# Mutating a minibinder against a fructose-specific IIA component

The site poses a mixed chemical problem: exposed leucine, isoleucine and methionine side chains lie among charged residues and histidines. A binder has to cover the greasy patches while accommodating their polar neighbours.

The target is the PTS system D-fructose-specific IIA component (F1P-forming), Frc family, from Lachnospiraceae, and the binder is a helical protein of 68 residues. Every structure and binding outcome here is computed, and none is measured.

Target sequence: MQNIEALMTKDLILFDLKCLDREDCIRQMAGALLENGRITALEPYVESVMERERLGVTGIGMQVAIPHGKSSAVRTPSLVFARCDAGVDFRAMDGSLANLIFLIAVPSEAGDLHLRMLSQLARSLMHDGFRDKLLHAGTEEEVLDLLKGEG

Starting binder: NEEEIKELELALEEAIIFLIRYKNMPKNPEKKEEFKKMFKKRIEQIEERFPDISEEYKEFIEELLELV

Predicted starting complex, target first:
Amino acid sequence: MQNIEALMTKDLILFDLKCLDREDCIRQMAGALLENGRITALEPYVESVMERERLGVTGIGMQVAIPHGKSSAVRTPSLVFARCDAGVDFRAMDGSLANLIFLIAVPSEAGDLHLRMLSQLARSLMHDGFRDKLLHAGTEEEVLDLLKGEG
Amino acid sequence: NEEEIKELELALEEAIIFLIRYKNMPKNPEKKEEFKKMFKKRIEQIEERFPDISEEYKEFIEELLELV
Repeated sequence: MQNIEALMTKDLILFDLKCLDREDCIRQMAGALLENGRITALEPYVESVMERERLGVTGIGMQVAIPHGKSSAVRTPSLVFARCDAGVDFRAMDGSLANLIFLIAVPSEAGDLHLRMLSQLARSLMHDGFRDKLLHAGTEEEVLDLLKGEG
Repeated sequence: NEEEIKELELALEEAIIFLIRYKNMPKNPEKKEEFKKMFKKRIEQIEERFPDISEEYKEFIEELLELV
């Protein structure tokens, strides 16, 4: 994934996330964005992601979900990765719960940036081996290396 | 216009999600070919619905088609 260092820091990688539901998952991941200055306000950003969730499913299947939102609250385009052992219901068509969640945050005026980020993730997430490596990654550095494509 | 761009982007998002599912289907050549046809049909429908899309989106669509 190109320019991963601009999109994701170690503080945006969350192991052992524990969530009540899909919205709680999104809110906790967005909390990491707020704590790290990537967004200016929690609620407008979370609402942008939940609005997108109402238009269609972002659960990919194969234990993966990619919730995303465009918002004027986003200061810096960002990617958050979370792993949740219990799984979160993102309504995937294959019936799987999401254990690997990627949250995409882009400014309102970012054009097609979220599409390019989603496409770049798709190139990696297509592969069973890549998803298995994320499921078993032990450090934030391993996650960053995998997303760079060095992995 | 902005509304048309938003609709185009949503349709492309859904096509990318479909593409991920296609590549993870079991190795049944008949099923993989069926989903390949469905993906190309989704792209065709997008192009018919949005005939005046910018060159940047056309290039993006071509990149997606190369992943199939």

Each variant is compared with the parent, the best design so far. Residues belong to the binder unless assigned to the target.

## Glutamate 13 to arginine, glutamate 14 to leucine, leucine 19 to glutamate, leucine 67 to alanine

In helix 1, Glu13 forms a salt bridge with target Arg52 and hydrogen bonds with target His68 and His114. Glu14 grazes target Leu55, Leu19 has no steady partner, and Leu67 in helix 3 rests on target Arg123.

The model says these mutations likely diminish binding greatly. No reliable pose emerges. Placing arginine beside target Arg52 is a plausible cause, though not an isolated one.

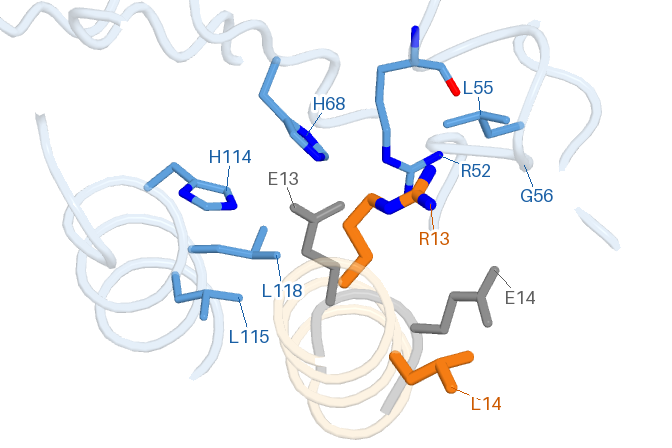
Glutamate 13 to arginine and glutamate 14 to leucine, overlaid on the parent's pose near target Arg52, Leu55, His68 and His114, with old side chains gray, new ones orange and target residues blue. Throughout, dashed lines are the polar contacts of just the one model drawn; the text goes by what most predictions agree on, which may be fewer bonds.

## Glutamate 9 to lysine, asparagine 24 to histidine

Glu9 in helix 1 pairs with target Lys70. Asn24, in a loop, touches target Met62 and hydrogen-bonds to the target's Met126 backbone.

This variant's predicted engagement fades. Lys9 bonds to the target's Gly111 backbone but sits near its Lys70, suggesting repulsion. His24 trades the backbone bond for one to target Arg131.

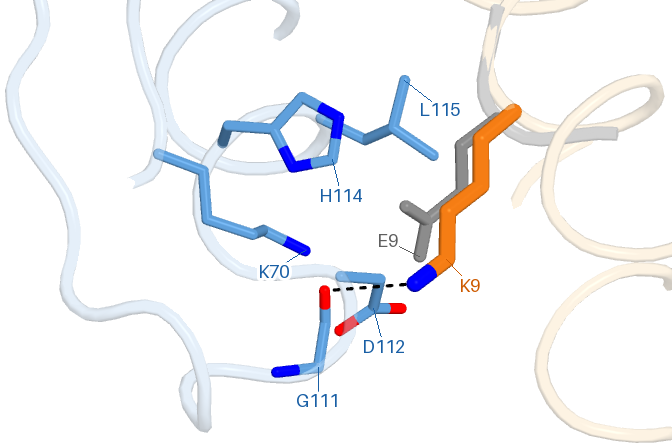
Glutamate 9 to lysine, near target Lys70, Gly111 and Leu115.

## Asparagine 28 to serine, phenylalanine 60 to leucine

Loop residue Asn28 has no steady partner, while Phe60 in helix 3 lies against target Leu115, Arg116 and Ser119.

With these mutations, binding is likely to be better, and the variant becomes the parent. Ser28 stays clear of the target and Leu60 touches target Leu115, so no added contact explains the gain.

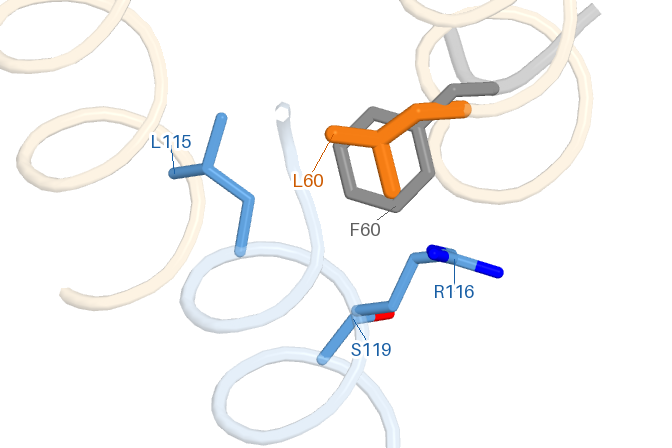
Phenylalanine 60 to leucine, near target Leu115, Arg116 and Ser119.

## Leucine 10 to phenylalanine, lysine 23 to tyrosine

In helix 1, Leu10 leans on target Arg52 and Lys23 on target Met126.

Predicted binding is stronger than the parent's, and both mutations carry forward. Phe10 also reaches target Leu55, Tyr23 stays on target Met126, and Glu14 gains a salt bridge with target Arg52, although Asn24 loses some contacts. The rings may cover nonpolar surface better, but their contributions cannot be separated.

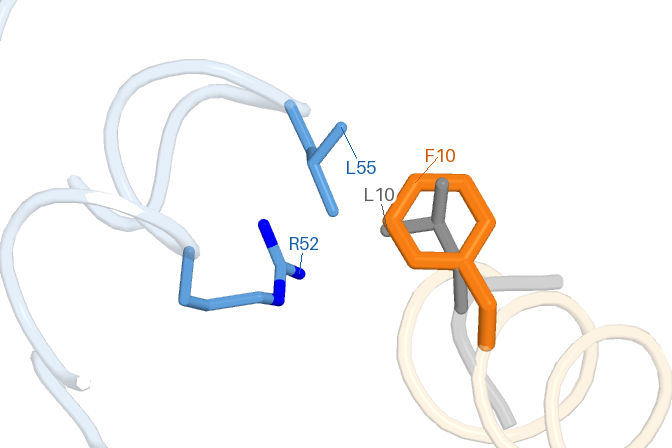
Leucine 10 to phenylalanine, near target Arg52 and Leu55.

## Glutamate 14 to alanine, asparagine 24 to glutamine

Glu14 now pairs with target Arg52, and Asn24 bonds to the target's Met126 backbone.

Swapped into the parent, these mutations severely impair modelled binding. Both interactions disappear, Gln24 touches target Met62 instead, and Arg21 loses its bond to the target's Gly59 backbone. Losing several polar anchors together probably accounts for the drop.

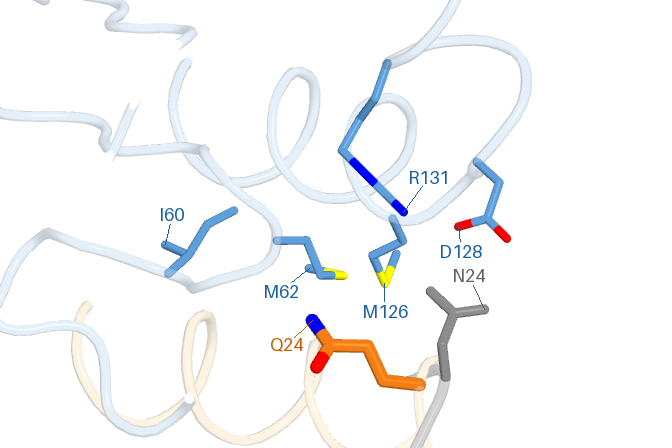
Asparagine 24 to glutamine, near target Met62, Met126 and Arg131.

## Glutamate 13 to lysine, glutamate 14 to tyrosine, isoleucine 17 to tryptophan, glutamate 59 to arginine

Glu13 and Glu14 share target Arg52. Ile17 in helix 1 contacts target Ile60, and Glu59 in helix 3 pairs with target Arg116.

Against the parent, the prediction is far worse, with no dependable pose. Removing three acids that face arginines likely spoils the charge match, and tryptophan may add crowding.

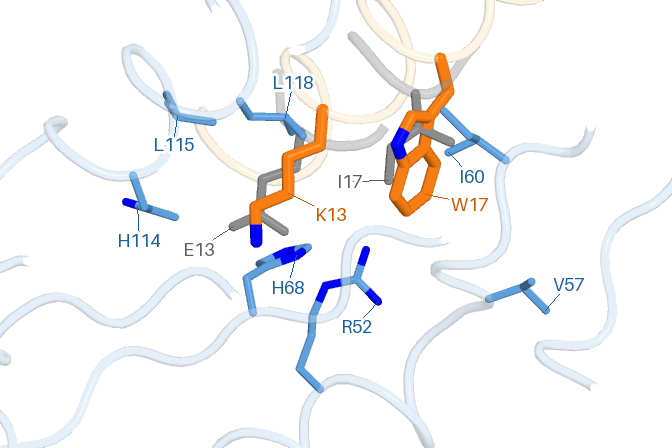
Glutamate 13 to lysine and isoleucine 17 to tryptophan, near target Arg52, Ile60, His68 and His114.

## Serine 28 to threonine, leucine 60 to isoleucine

Ser28 has no steady partner, and Leu60 in this parent touches target Leu115 and Arg116.

The model indicates essentially no effect on binding, so the parent stays. Thr28 remains free, while Ile60 keeps both contacts and adds target Asp112. The two aliphatic isomers appear interchangeable here.

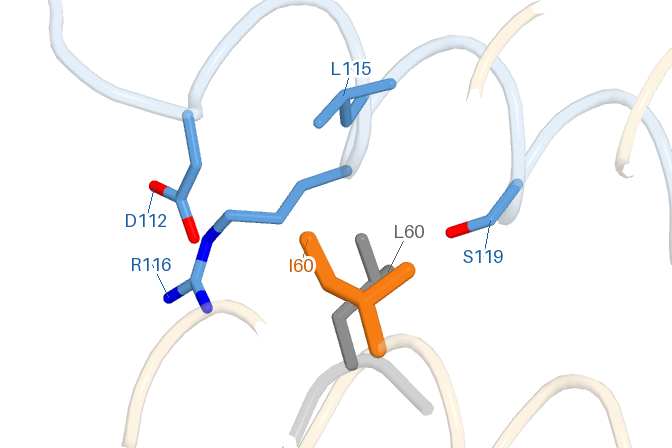
Leucine 60 to isoleucine, near target Asp112, Leu115 and Arg116.

## Leucine 12 to phenylalanine, glutamate 13 to aspartate, glutamate 59 to lysine, leucine 67 to glycine

Leu12 in helix 1 contacts target Leu115. Glu13 links target Arg52, His68 and His114, while Glu59 and Leu67 meet target Arg116 and Arg123, respectively.

Predicted engagement fades sharply. Phe12 keeps its contact, but Lys59 and Gly67 lose theirs. Asp13 retains target Arg52 and His68 yet misses His114, Leu115 and Leu118, suggesting that length matters alongside charge. The blame may be shared.

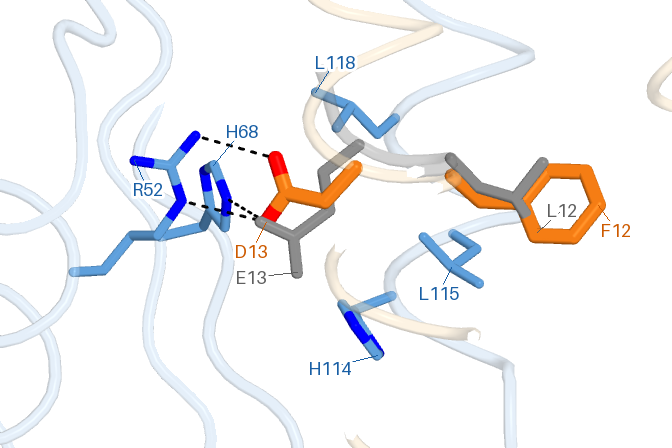
Glutamate 13 to aspartate and leucine 12 to phenylalanine, near target Arg52, His68, His114 and Leu115.

## Glutamate 9 to aspartate, isoleucine 16 to glutamate, isoleucine 17 to leucine, glutamate 63 to leucine

Glu9 pairs with target Lys70, and Glu63 in helix 3 with target Arg116. In helix 1, Ile16 covers target Leu118 and Ser119, and Ile17 meets target Ile60.

With these mutations, binding is likely to be much poorer. Asp9 keeps its salt bridge, Leu63 cannot, and Leu17 shifts to target Thr58 and Leu118. Glu16 presses a charge against target Leu115 and Leu118, probably at a cost in desolvation.

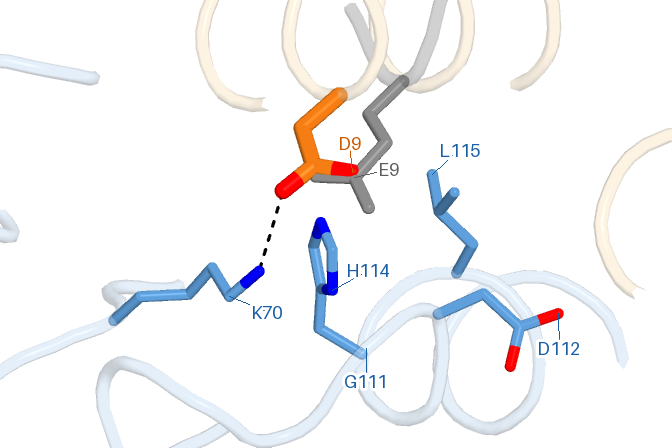
Glutamate 9 to aspartate, near target Lys70, His114 and Leu115.

## Isoleucine 20 to alanine, lysine 31 to glutamine, aspartate 52 to asparagine, leucine 60 to isoleucine

Ile20 in helix 1 sits against target Ile60, Ala122 and Leu125, and Leu60 against target Leu115 and Arg116. Lys31 in helix 2 and Asp52 in a loop have no steady partners.

Computed binding is stronger than the parent's, and all four mutations carry forward. Ala20 keeps target Ile60 and Ala122, Ile17 gains target Thr58, and Arg21 gains target Met93. The binder's Ile60 again adds target Asp112, which looked neutral earlier. A smaller residue 20 may let the helix settle, although no variant isolates it.

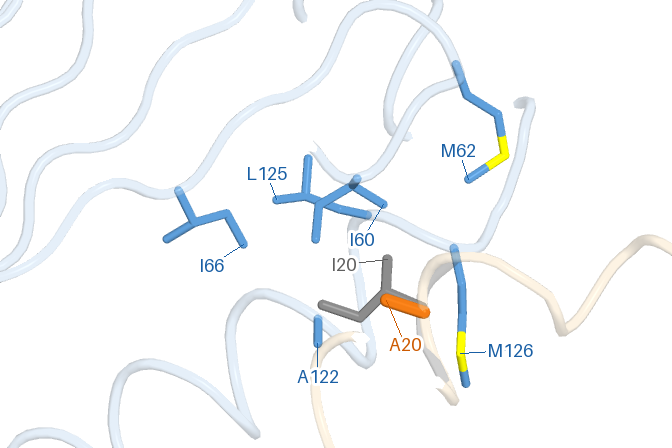
Isoleucine 20 to alanine, near target Ile60, Ala122 and Leu125.

## Methionine 25 to asparagine, leucine 67 to glutamate

Loop residue Met25 has no steady partner, while Leu67 now spans target Arg123 and Met126.

Swapped into the parent, this pair impairs predicted binding. Asn25 brushes target Asp94, and Glu67 leaves target Met126 but forms a salt bridge with target Arg123. An exposed ion pair may be worth little, though the cause of the loss is unclear.

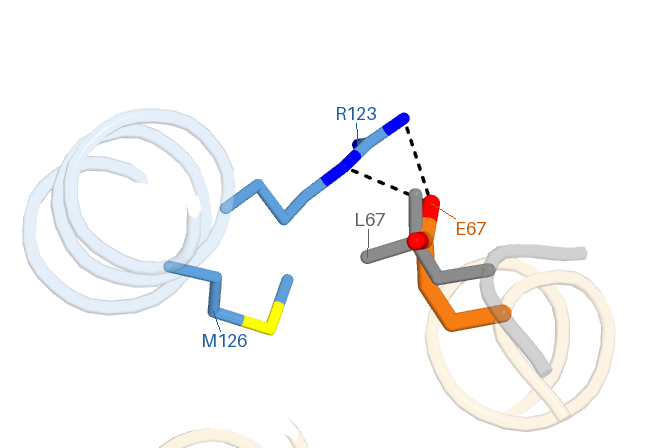
Leucine 67 to glutamate, near target Arg123 and Met126.

## Glutamate 13 to alanine, proline 26 to leucine

Glu13 bonds to target Arg52, His68 and His114, while loop residue Pro26 has no steady partner.

Against the parent, the prediction is worse. Leu26 stays free and Ala13 only skims the surface, so the lost polar network is the likelier cause.

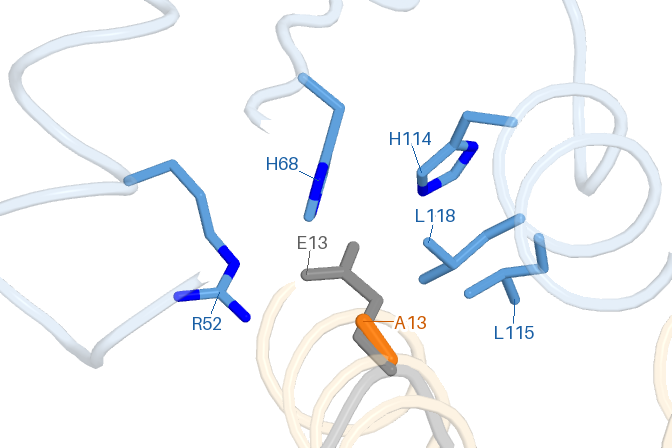
Glutamate 13 to alanine, near target Arg52, His68 and His114.

## Phenylalanine 10 to tryptophan, glutamate 13 to arginine, asparagine 24 to phenylalanine, tyrosine 57 to tryptophan

Phe10 covers target Arg52 and Leu55, Glu13 holds its polar network, and Asn24 bonds to the target's Met126 backbone. Tyr57 in helix 3 touches target Asp112 and Leu115.

The model says binding likely diminishes greatly, and no trustworthy pose results. Charge reversal at 13 is again suspect, confounded by three bulkier side chains.

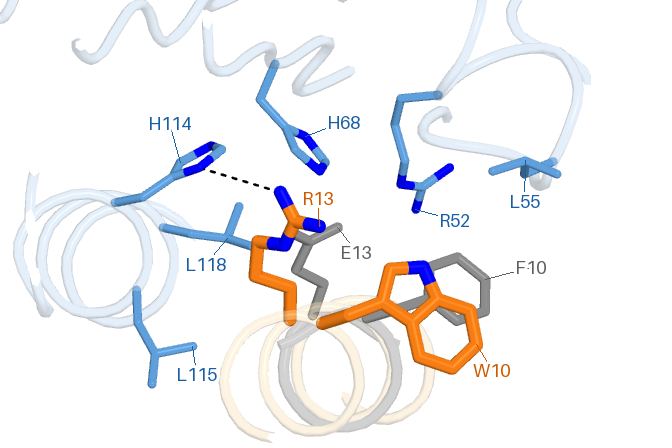
Glutamate 13 to arginine and phenylalanine 10 to tryptophan, near target Arg52, Leu55, His68 and His114.

## Tyrosine 57 to lysine, leucine 67 to glutamine

Tyr57 lies on target Asp112 and Leu115, and Leu67 on target Arg123 and Met126.

Predicted engagement remains steady, and the parent is kept. Lys57 retains both contacts and adds a salt bridge with target Asp112. Gln67 keeps only target Arg123, and Glu9 and Glu13 lose some packing. Gains and losses may cancel.

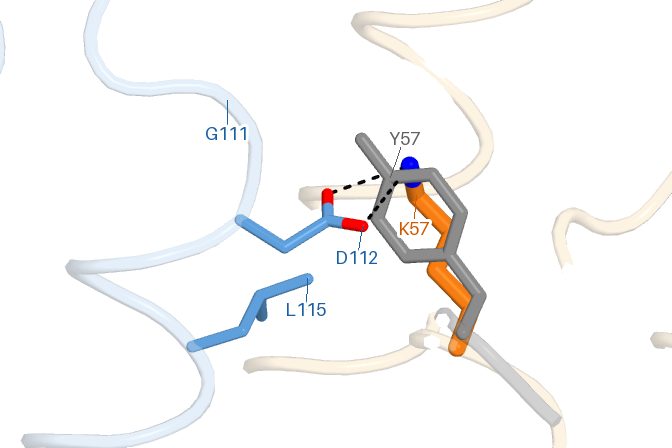
Tyrosine 57 to lysine, near target Asp112 and Leu115.

## Glutamate 9 to arginine, tyrosine 23 to phenylalanine

Glu9 pairs with target Lys70, and Tyr23 rests on target Met126.

With these mutations, binding is likely to be much poorer. Phe23 keeps its contact, but Asn24 loses its backbone bond. Like lysine before it, Arg9 reaches the target's Gly111 backbone while approaching its Lys70, again suggesting repulsion.

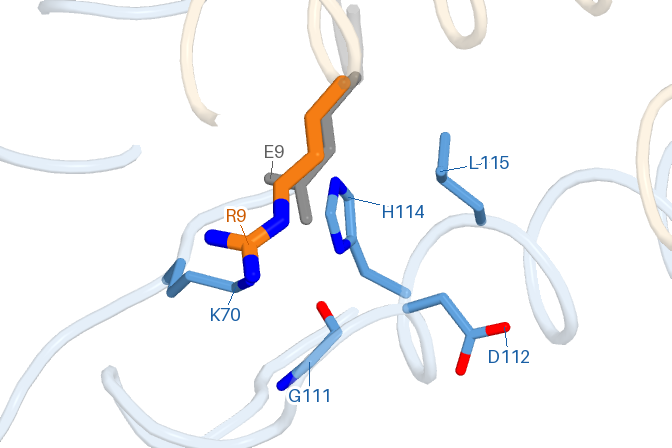
Glutamate 9 to arginine, near target Lys70, Gly111, His114 and Leu115.

## Glutamate 13 to asparagine, alanine 20 to lysine, glutamate 56 to glutamine, leucine 67 to arginine

Glu13 bonds to target Arg52, His68 and His114, and Ala20 fits against target Ile60 and Ala122. In helix 3, Glu56 sits near the like-charged target Asp112, and Leu67 spans target Arg123 and Met126.

Predicted binding is far weaker than the parent's, with no credible pose. Losing the charge at 13, burying lysine at 20 and setting arginine beside target Arg123 could each contribute.

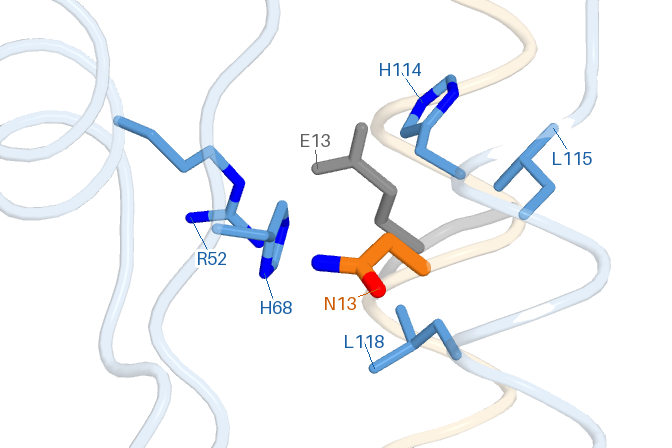
Glutamate 13 to asparagine, overlaid on the parent's pose near target Arg52, His68 and His114.

## The resulting design and the target's preferences

The best design carries Phe10, Ala20, Tyr23, Ser28, Gln31, Asn52 and Ile60. It is predicted to bind far better than the start, with a confidently modelled interface.

Final binder: NEEEIKELEFALEEAIIFLARYYNMPKSPEQKEEFKKMFKKRIEQIEERFPNISEEYKEIIEELLELV

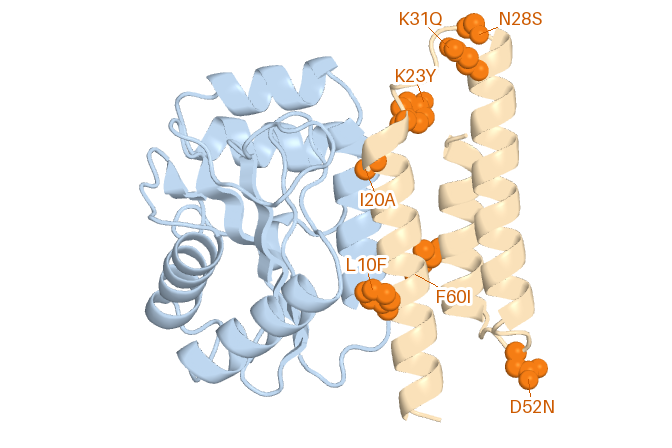
The final complex, with the target pale blue, the binder pale orange and side chains that differ from the start as orange spheres.

The predictions favor acids along helix 1: Glu13 among target Arg52, His68 and His114, Glu14 beside target Arg52, and Glu9 opposite target Lys70. Every variant replacing one of these fares worse, though always with other mutations present.

They also favor nonpolar packing from Leu12, Ile16 and Ile17, aromatic rings at 10 and 23, and a small residue at 20, with Arg21 and Asn24 bonding to the target's backbone. In helix 3, leucine or isoleucine suits position 60, while lysine 57 and glutamine 67 are tolerated together.

The models argue against positive charge at 9 or 13, a shortened side chain at 13, charges at the nonpolar positions 16 and 20, and removing the acids at 59 and 63 that face target Arg116.